# Side-chain preferences of a nanobody directed at EngB

The target was the probable bacterial GTP-binding protein EngB.

Target sequence: MDITSAEFVKGVVGSDGILFDGVPQVAFIGRSNVGKSSVINSLVNRNKLVKVGKKPGKTTELNFFSINERQVYFVDLPGYGYAKLGPSQRESIEKLISWYLLYSEVKPKMVVLILDIKAGVTDFDQQTIAMLKEQGHSFVIVANKIDKLNQKERSLRMSEIRKEAGTEEVIAYSAKDKKGVEELLAAIS

Starting nanobody, numbered sequentially along the chain: EVQLVESGGGLVQAGGSLRLFCAASGFTFIFYFMAWLRQAPGKRREWVALINAARTATYADSVKDRFTISRDNAKNTVSLQMNSLKPEDTAIYFCARRDDGDYDLWGQGTQVTVSS

Here is the predicted structure of the unmutated complex.
Amino acid sequence: MDITSAEFVKGVVGSDGILFDGVPQVAFIGRSNVGKSSVINSLVNRNKLVKVGKKPGKTTELNFFSINERQVYFVDLPGYGYAKLGPSQRESIEKLISWYLLYSEVKPKMVVLILDIKAGVTDFDQQTIAMLKEQGHSFVIVANKIDKLNQKERSLRMSEIRKEAGTEEVIAYSAKDKKGVEELLAAIS
Amino acid sequence: EVQLVESGGGLVQAGGSLRLFCAASGFTFIFYFMAWLRQAPGKRREWVALINAARTATYADSVKDRFTISRDNAKNTVSLQMNSLKPEDTAIYFCARRDDGDYDLWGQGTQVTVSS
């Protein structure tokens, strides 16, 4: 798809009419600090659509963005695994993610799991993948920040990530250099 | 309150079976790997079994094919079925939550004693 517009609609913390208004959803999920906001912004070719106030733990919401005037929603899930969160804030994030993926009955068109190529597939990523598989959600992995690796390191890490995740649906990505954008757009179309 | 509570330990004869239970509360259970570890007298704590949200399990070689870890994500429980028990299985068994490669939450443990 070609993205011609992208606008923030609202944040939700649970059941809401936007979840079932007939617009397909593409959900974005990942650990804090993987560059999820940068990936979303690079897809929509905007510098600041998903920005400011995205400090982990302050807001536990699903943020909905209308793409091409409600052709699809991008749903930005809160980042998980941020070590500086208190137990209560961490639990709220985990509950909202688990609720959306397992209990809400929402069936996203695609779930995009963003990870840092250097860190690979962490325990939180493995648990997220397990939740996606258990519910039968379609998903693709974005290995972000490839600009920090040379070609040899990149190839090795990509092979390791495919093994660790148990899937070949892994896109090498750099939000900084805008690499992998066409592949990701094709995967979510 | 965030906690893990084990039960089901006891005295059993060699060749016997025992089932341990762990009740989890106060956290989003399905979001974590859960594990059983054990500590025999005078020994270091050792890993026994690990299970993810999709119920895929891995085991230490010493217990493979004799022990089965399982979880009930609706009831927030983990269990360990222990068959063909040996005196070497005598230990305090701990339920643990795994958080990013580390075990950050532990129960108090339940004693398993296997007599010869």

All structures and binding effects described here were predicted computationally, and none is an experimental finding.

## CDR2 and the neighbouring loops

Round 1 changed alanine 53 to phenylalanine in CDR2, where the alanine only grazed the target's Gln127, Ala130 and Glu134. The edit was predicted to improve binding greatly, and the variant became the template, the best design so far and the basis for further edits. Phe53 lay against target Leu102, Ala130, Met131 and Glu134 and made a backbone hydrogen bond to Gln127, while the binder's Ile30 shifted from Leu102 to Tyr103. The ring probably covered a largely nonpolar patch that a methyl group could not fill.

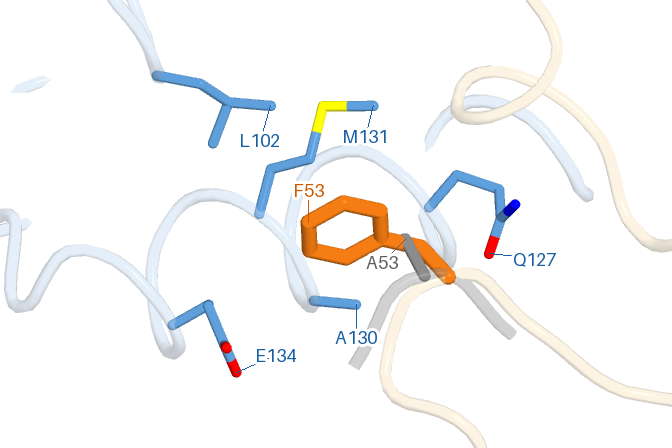
Alanine 53 to phenylalanine, with the old side chain in gray, the new in orange, and target residues including Leu102 and Met131 in blue. Throughout, dashed lines are the polar contacts of just the one model drawn; the description keeps to bonds found in a majority of the models.

Round 2 combined phenylalanine 27 to lysine with aspartate 100 to threonine. Phe27 scarcely reached target Glu91, whereas Asp100 formed a salt bridge with target Arg31 and a backbone hydrogen bond to Asp123. Predicted binding deteriorated sharply versus the template. No reliable pose emerged; the lost charge pair or a CDR1 loop deprived of its Phe27 ring could have been responsible.

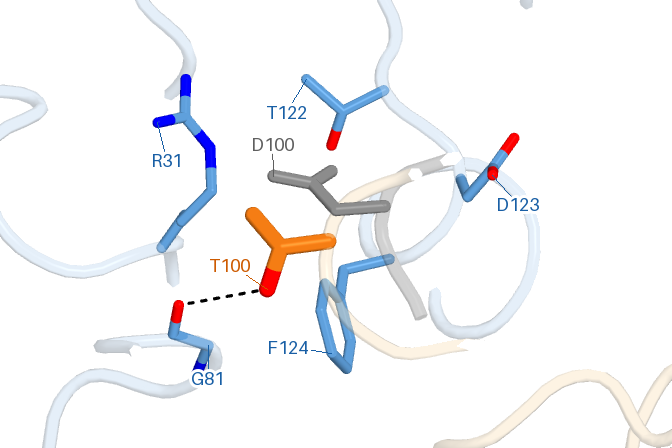
Aspartate 100 to threonine near target Arg31, Thr122 and Asp123.

Round 3 changed phenylalanine 27 to leucine, threonine 28 to arginine and phenylalanine 53 to leucine. Phe27 was peripheral, Thr28 touched and hydrogen-bonded to target Glu94, and Phe53 covered the Leu102 and Met131 patch. What this variant did to predicted binding was reduce it severely. Its placement was uncertain, and although leucine may have filled the patch less well, no edit could be singled out.

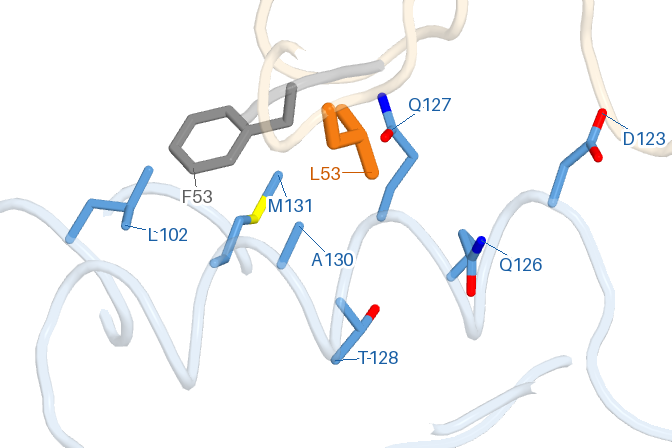
Phenylalanine 53 to leucine, overlaid on the template's pose near target Leu102, Ala130 and Met131.

Round 4 involved phenylalanine 33 to tyrosine, phenylalanine 53 to alanine and arginine 55 to asparagine. Phe33 rested on target Asp123, Gln126 and Gln127, and Arg55 had paired with target Glu134 in the starting design, next to the patch under Phe53. With these swapped in, the nanobody ended up a far weaker predicted binder. It had no dependable pose, plausibly in part because the gain of round 1 had been undone.

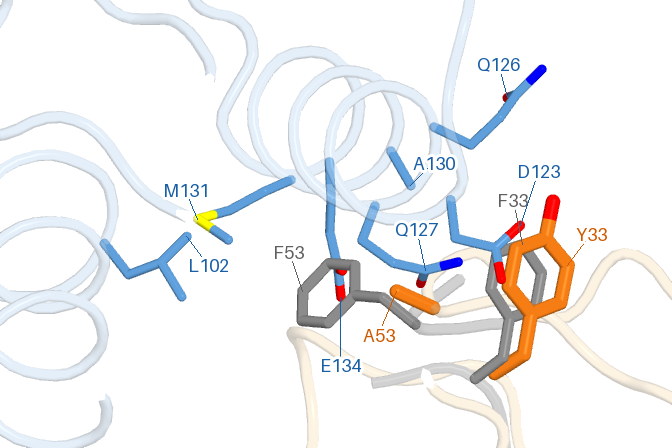
Phenylalanine 53 to alanine and phenylalanine 33 to tyrosine beside target Gln126, Gln127 and Met131.

## CDR1 and CDR3 around target Glu94 and Asp123

Round 5 paired glycine 26 to aspartate with phenylalanine 31 to leucine. Gly26 only brushed target Glu91, while Phe31 nestled among target Tyr80, Glu94, Ile97, Phe124 and Met131. The edits were predicted to weaken binding greatly. The model could not place the variant with confidence; leucine may have underfilled this aromatic pocket, or aspartate may have been repelled by Glu91.

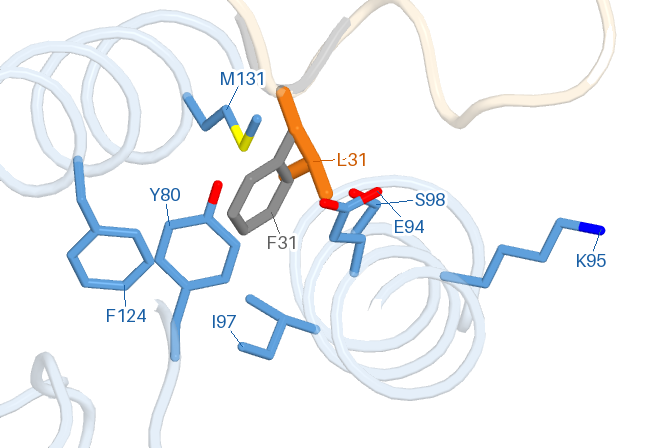
Phenylalanine 31 to leucine, overlaid on the template's pose among target Tyr80, Ile97 and Phe124.

Round 6 changed glycine 101 to proline, at a CDR3 position whose backbone hydrogen-bonded to target Asp123. Against the template, computed binding fell steeply. Pro101 made no lasting contact, and the binder's Asp100 lost its salt bridge to target Arg31 and sat close to the like-charged Asp123. Proline has no amide hydrogen and restricts the backbone, so it probably both removed a bond and distorted the loop.

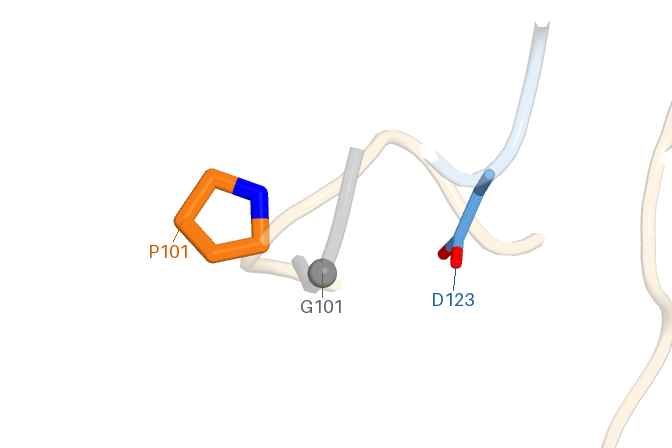
Glycine 101 to proline next to target Asp123.

Round 7 joined phenylalanine 31 to tyrosine with arginine 98 to lysine, altering the pocket residue and a salt bridge to target Asp123. The modelled effect on binding, relative to the template, was a large reduction. No credible pose was found. Lysine preserved the charge, which made a hydroxyl in the nonpolar pocket a plausible cause, though the pair could not establish this.

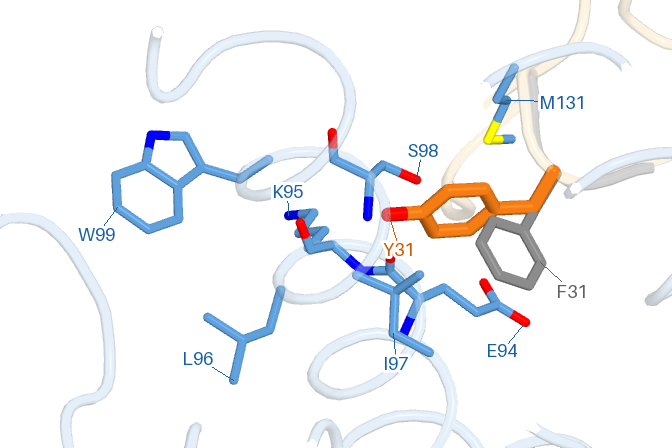
Phenylalanine 31 to tyrosine, overlaid on the template's pose near target Glu94, Ile97 and Met131.

Round 8 changed threonine 28 to tyrosine and phenylalanine 33 to leucine. Thr28 contacted only target Glu94, and Phe33 lay on target Asp123, Gln126 and Gln127. With both swapped in, the nanobody became a much stronger predicted binder and the new template. Tyr28 spread along the target helix over Glu91, Glu94, Lys95 and Ser98, Leu33 kept Asp123 and Gln127, and the binder's Arg97 no longer sat near the like-charged target Arg90. A ring lying on the aliphatic stems of charged side chains could explain the gain, but neither edit was tested alone.

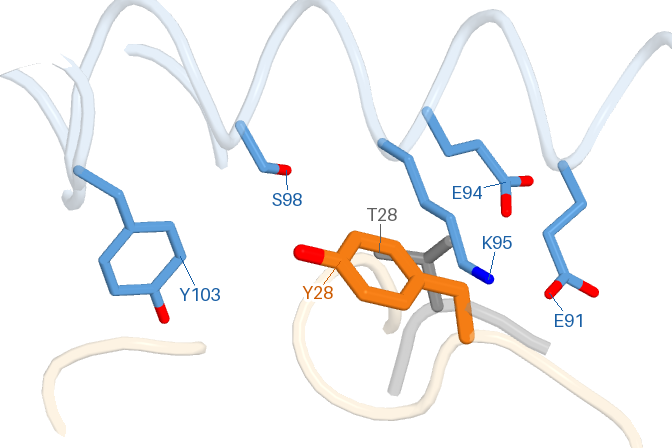
Threonine 28 to tyrosine alongside target Glu91, Glu94, Lys95 and Ser98.

## Ring size and shape across the CDR1 and CDR2 face

Round 9 returned phenylalanine 53 to alanine, removing the ring from target Leu102, Ala130, Met131 and Glu134. This edit was expected to weaken binding greatly. The variant lacked a trustworthy pose, suggesting that the edits of round 8 could not substitute for coverage of this patch.

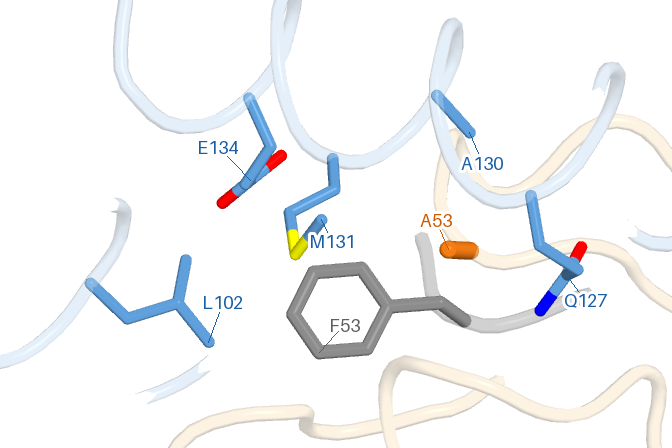
Phenylalanine 53 to alanine facing target Leu102, Ala130, Met131 and Glu134.

Round 10 combined isoleucine 30 to leucine, tyrosine 32 to leucine and glycine 101 to valine. Ile30 touched target Tyr103, Tyr32 lay against and hydrogen-bonded to target Glu94, and all three made backbone hydrogen bonds, to target Gln127 or Asp123. Predicted binding dropped far below the template's. With no settled pose, the cause remained open, although valine, like proline, may have constrained the loop at 101.

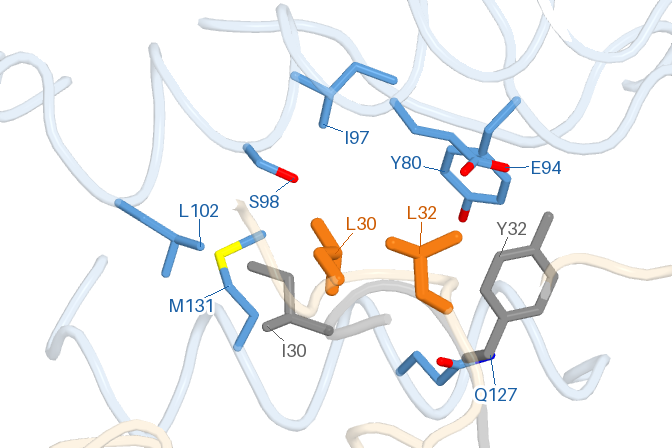
Isoleucine 30 to leucine and tyrosine 32 to leucine near target Glu94, Leu102 and Gln127.

Round 11 changed tyrosine 32 to phenylalanine, deleting the hydroxyl from a residue hydrogen-bonded to target Glu94. What this did to computed binding was essentially nothing, and the template was retained. Phe32 lost that bond but still rested on Glu94 and kept its backbone bond to target Gln127. The ring therefore seemed to matter more than the hydroxyl.

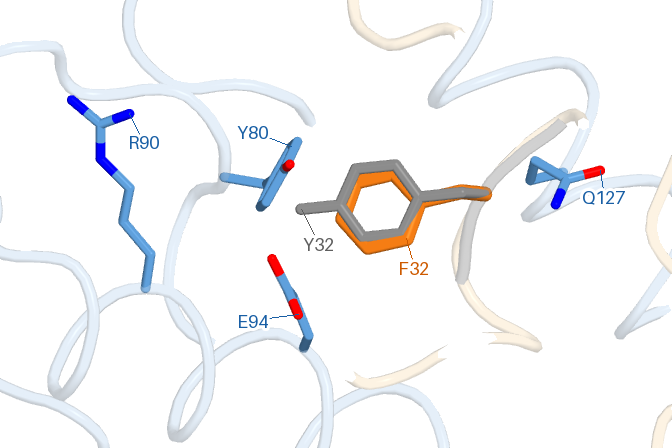
Tyrosine 32 to phenylalanine among target Tyr80, Arg90, Glu94 and Gln127.

Round 12 tested phenylalanine 31 to tyrosine alone, in the pocket lined by target Tyr80, Ile97, Phe124 and Met131. With tyrosine swapped in, the nanobody ended up a weaker predicted binder. Tyr31 stayed in the pocket but lost contact with Ile97 and its backbone bond to target Gln127. A hydroxyl is costly to bury without a partner, and it probably displaced the ring.

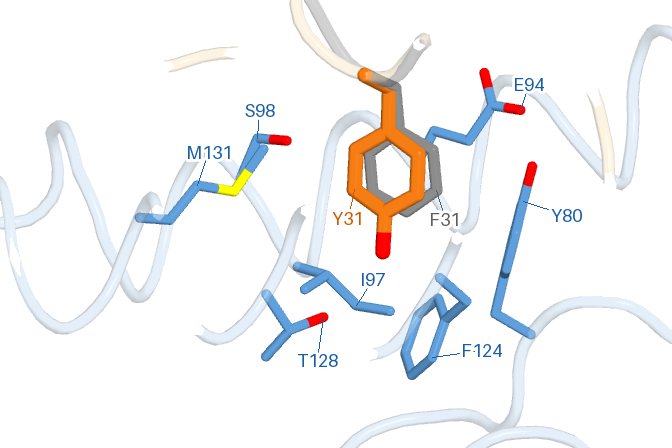
Phenylalanine 31 to tyrosine surrounded by target Tyr80, Ile97, Phe124 and Met131.

Round 13 changed isoleucine 30 to valine, shortening a side chain that touched target Tyr103. The edit was predicted to weaken binding. Val30 kept the backbone bond to target Gln127 but no longer reached Tyr103, so the missing carbon probably cost some nonpolar contact.

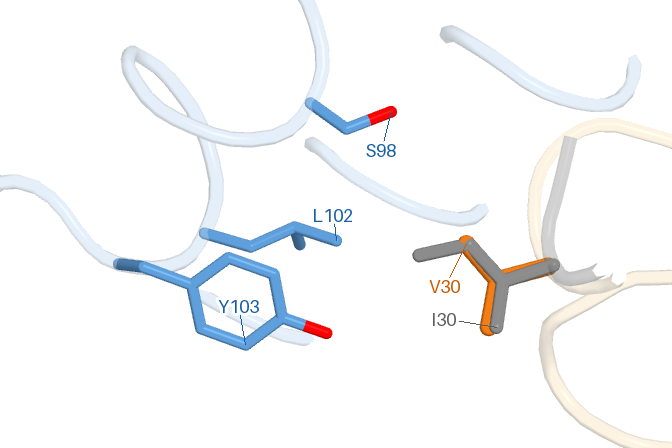
Isoleucine 30 to valine near target Ser98, Leu102 and Tyr103.

Round 14 combined tyrosine 32 to glutamate, leucine 33 to tyrosine and aspartate 100 to threonine. The old residues contacted target Glu94, the Asp123 and Gln127 surface, and Arg31, respectively. Modelled binding deteriorated badly versus the template. The pose was unresolved; repulsion between the new glutamate and Glu94 was one possibility, and the lost charge at 100 another.

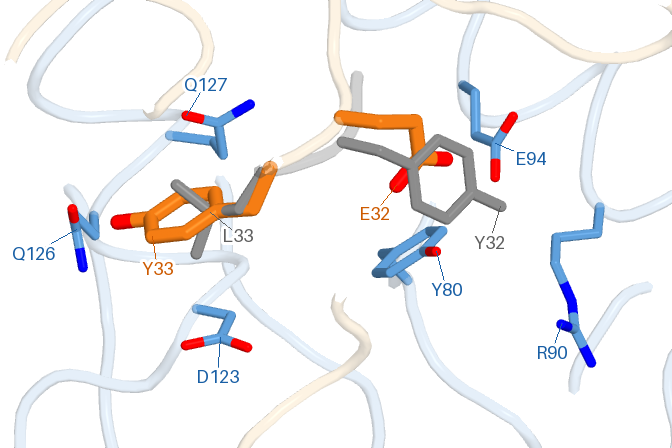
Leucine 33 to tyrosine and tyrosine 32 to glutamate, overlaid on the template's pose near target Glu94, Asp123 and Gln127.

Round 15 paired glycine 26 to methionine with tyrosine 28 to arginine. Gly26 was barely within reach of target Glu91, and Tyr28 covered the helix from Glu91 to Ser98. The variant's predicted effect on binding was to reduce it greatly. No convincing pose was obtained. Despite the nearby glutamates, arginine may have been a poor substitute for the ring, or the loop may have needed glycine's flexibility.

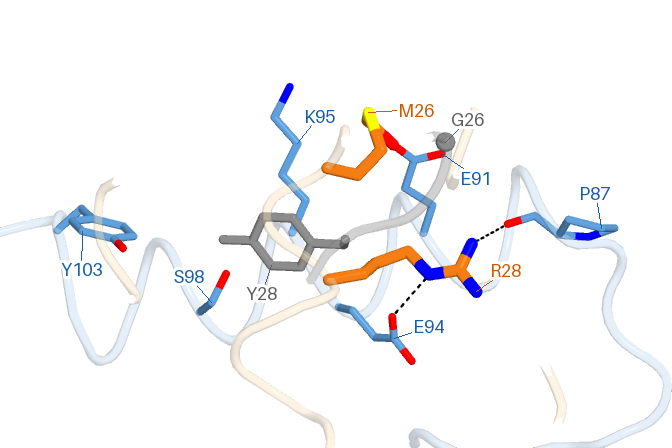
Tyrosine 28 to arginine and glycine 26 to methionine near target Glu91, Glu94 and Lys95.

## The Phe124 pocket and its surroundings

Round 16 changed phenylalanine 31 to tryptophan, arginine 98 to lysine and aspartate 102 to proline. Phe31 occupied the pocket, Arg98 paired with target Asp123, and Asp102 had no persistent contact. With these swapped in, the nanobody was a stronger predicted binder and became the template. Trp31 kept all five pocket contacts, Lys98 kept the salt bridge, and Pro102 stayed clear of the target. The binder's Tyr32 gained contact with target Phe124 and its Asp100 a hydrogen bond to Thr122, although Ile30 left Tyr103. The larger indole may have filled the pocket better, but the credit belonged to the three edits jointly.

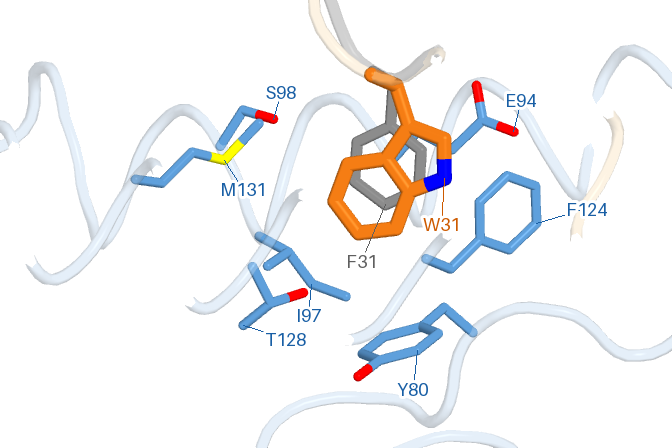
Phenylalanine 31 to tryptophan among target Tyr80, Glu94, Ile97, Phe124 and Met131.

Round 17 changed tryptophan 31 to phenylalanine and lysine 98 to arginine, revisiting the pocket and the Asp123 salt bridge while keeping Pro102. These edits were predicted to weaken binding greatly. Arg98 still formed the bridge, but Phe31 missed target Ile97 and the backbone bond to Gln127, and the binder's Tyr32 left Phe124. Proline alone thus seemed insufficient for the preceding gain, which apparently required tryptophan, lysine or both.

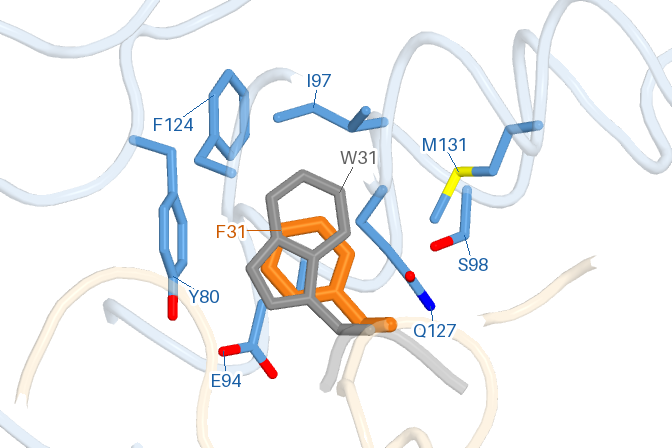
Tryptophan 31 to phenylalanine near target Tyr80, Ile97, Phe124 and Gln127.

Round 18 changed tyrosine 32 to tryptophan, where tyrosine touched target Glu94 and Phe124 and hydrogen-bonded to the former. Computed binding declined sharply versus the template. Trp32 retained Phe124 and the backbone bond to Gln127 but lost Glu94 altogether. Since phenylalanine had earlier given up the hydrogen bond without penalty, the likelier cause was an indole too bulky to lie against Glu94.

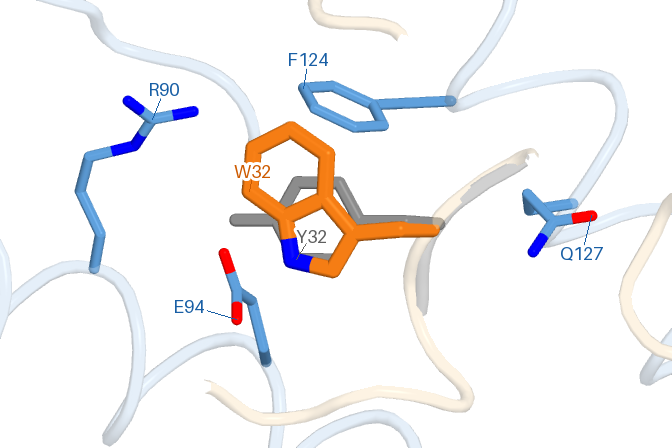
Tyrosine 32 to tryptophan among target Arg90, Glu94, Phe124 and Gln127.

## What the predictions favored at the EngB surface

The best design was that of round 16, carrying Tyr28, Trp31, Leu33, Phe53, Lys98 and Pro102. Its interface was modelled with confidence, and its predicted binding far exceeded that of the starting nanobody.

Final sequence: EVQLVESGGGLVQAGGSLRLFCAASGFYFIWYLMAWLRQAPGKRREWVALINFARTATYADSVKDRFTISRDNAKNTVSLQMNSLKPEDTAIYFCARKDDGPYDLWGQGTQVTVSS

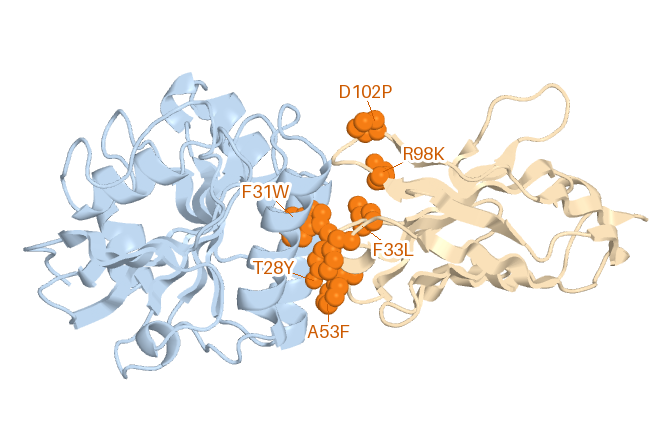
The whole final complex, with the target in pale blue, the binder in pale orange and side chains differing from the start as orange spheres.

The predictions favored rings matched to their sites on the target helices. The clearest case was phenylalanine at binder position 53, over target Leu102 and Met131. Position 31 was best served by a large aromatic without a hydroxyl in the Tyr80, Ile97 and Phe124 pocket, and position 32 by tyrosine or phenylalanine against Glu94. Tyrosine at 28 and leucine at 33 were favored as a pair, and isoleucine was preferred to valine at 30. Backbone bonds to target Gln127 tied CDR1 and CDR2 to the surface.

In CDR3, the favored design kept a positive charge at 98 for target Asp123, aspartate at 99 for Arg90, aspartate at 100 near Arg31 and Thr122, and glycine at 101. The predictions argued directly against alanine at 53, tyrosine at 31, valine at 30, tryptophan at 32 and proline at 101. Replacing Gly26, Phe27 or Asp100, or placing arginine at 28, also accompanied large predicted losses, but only alongside other edits, so those warnings were less certain.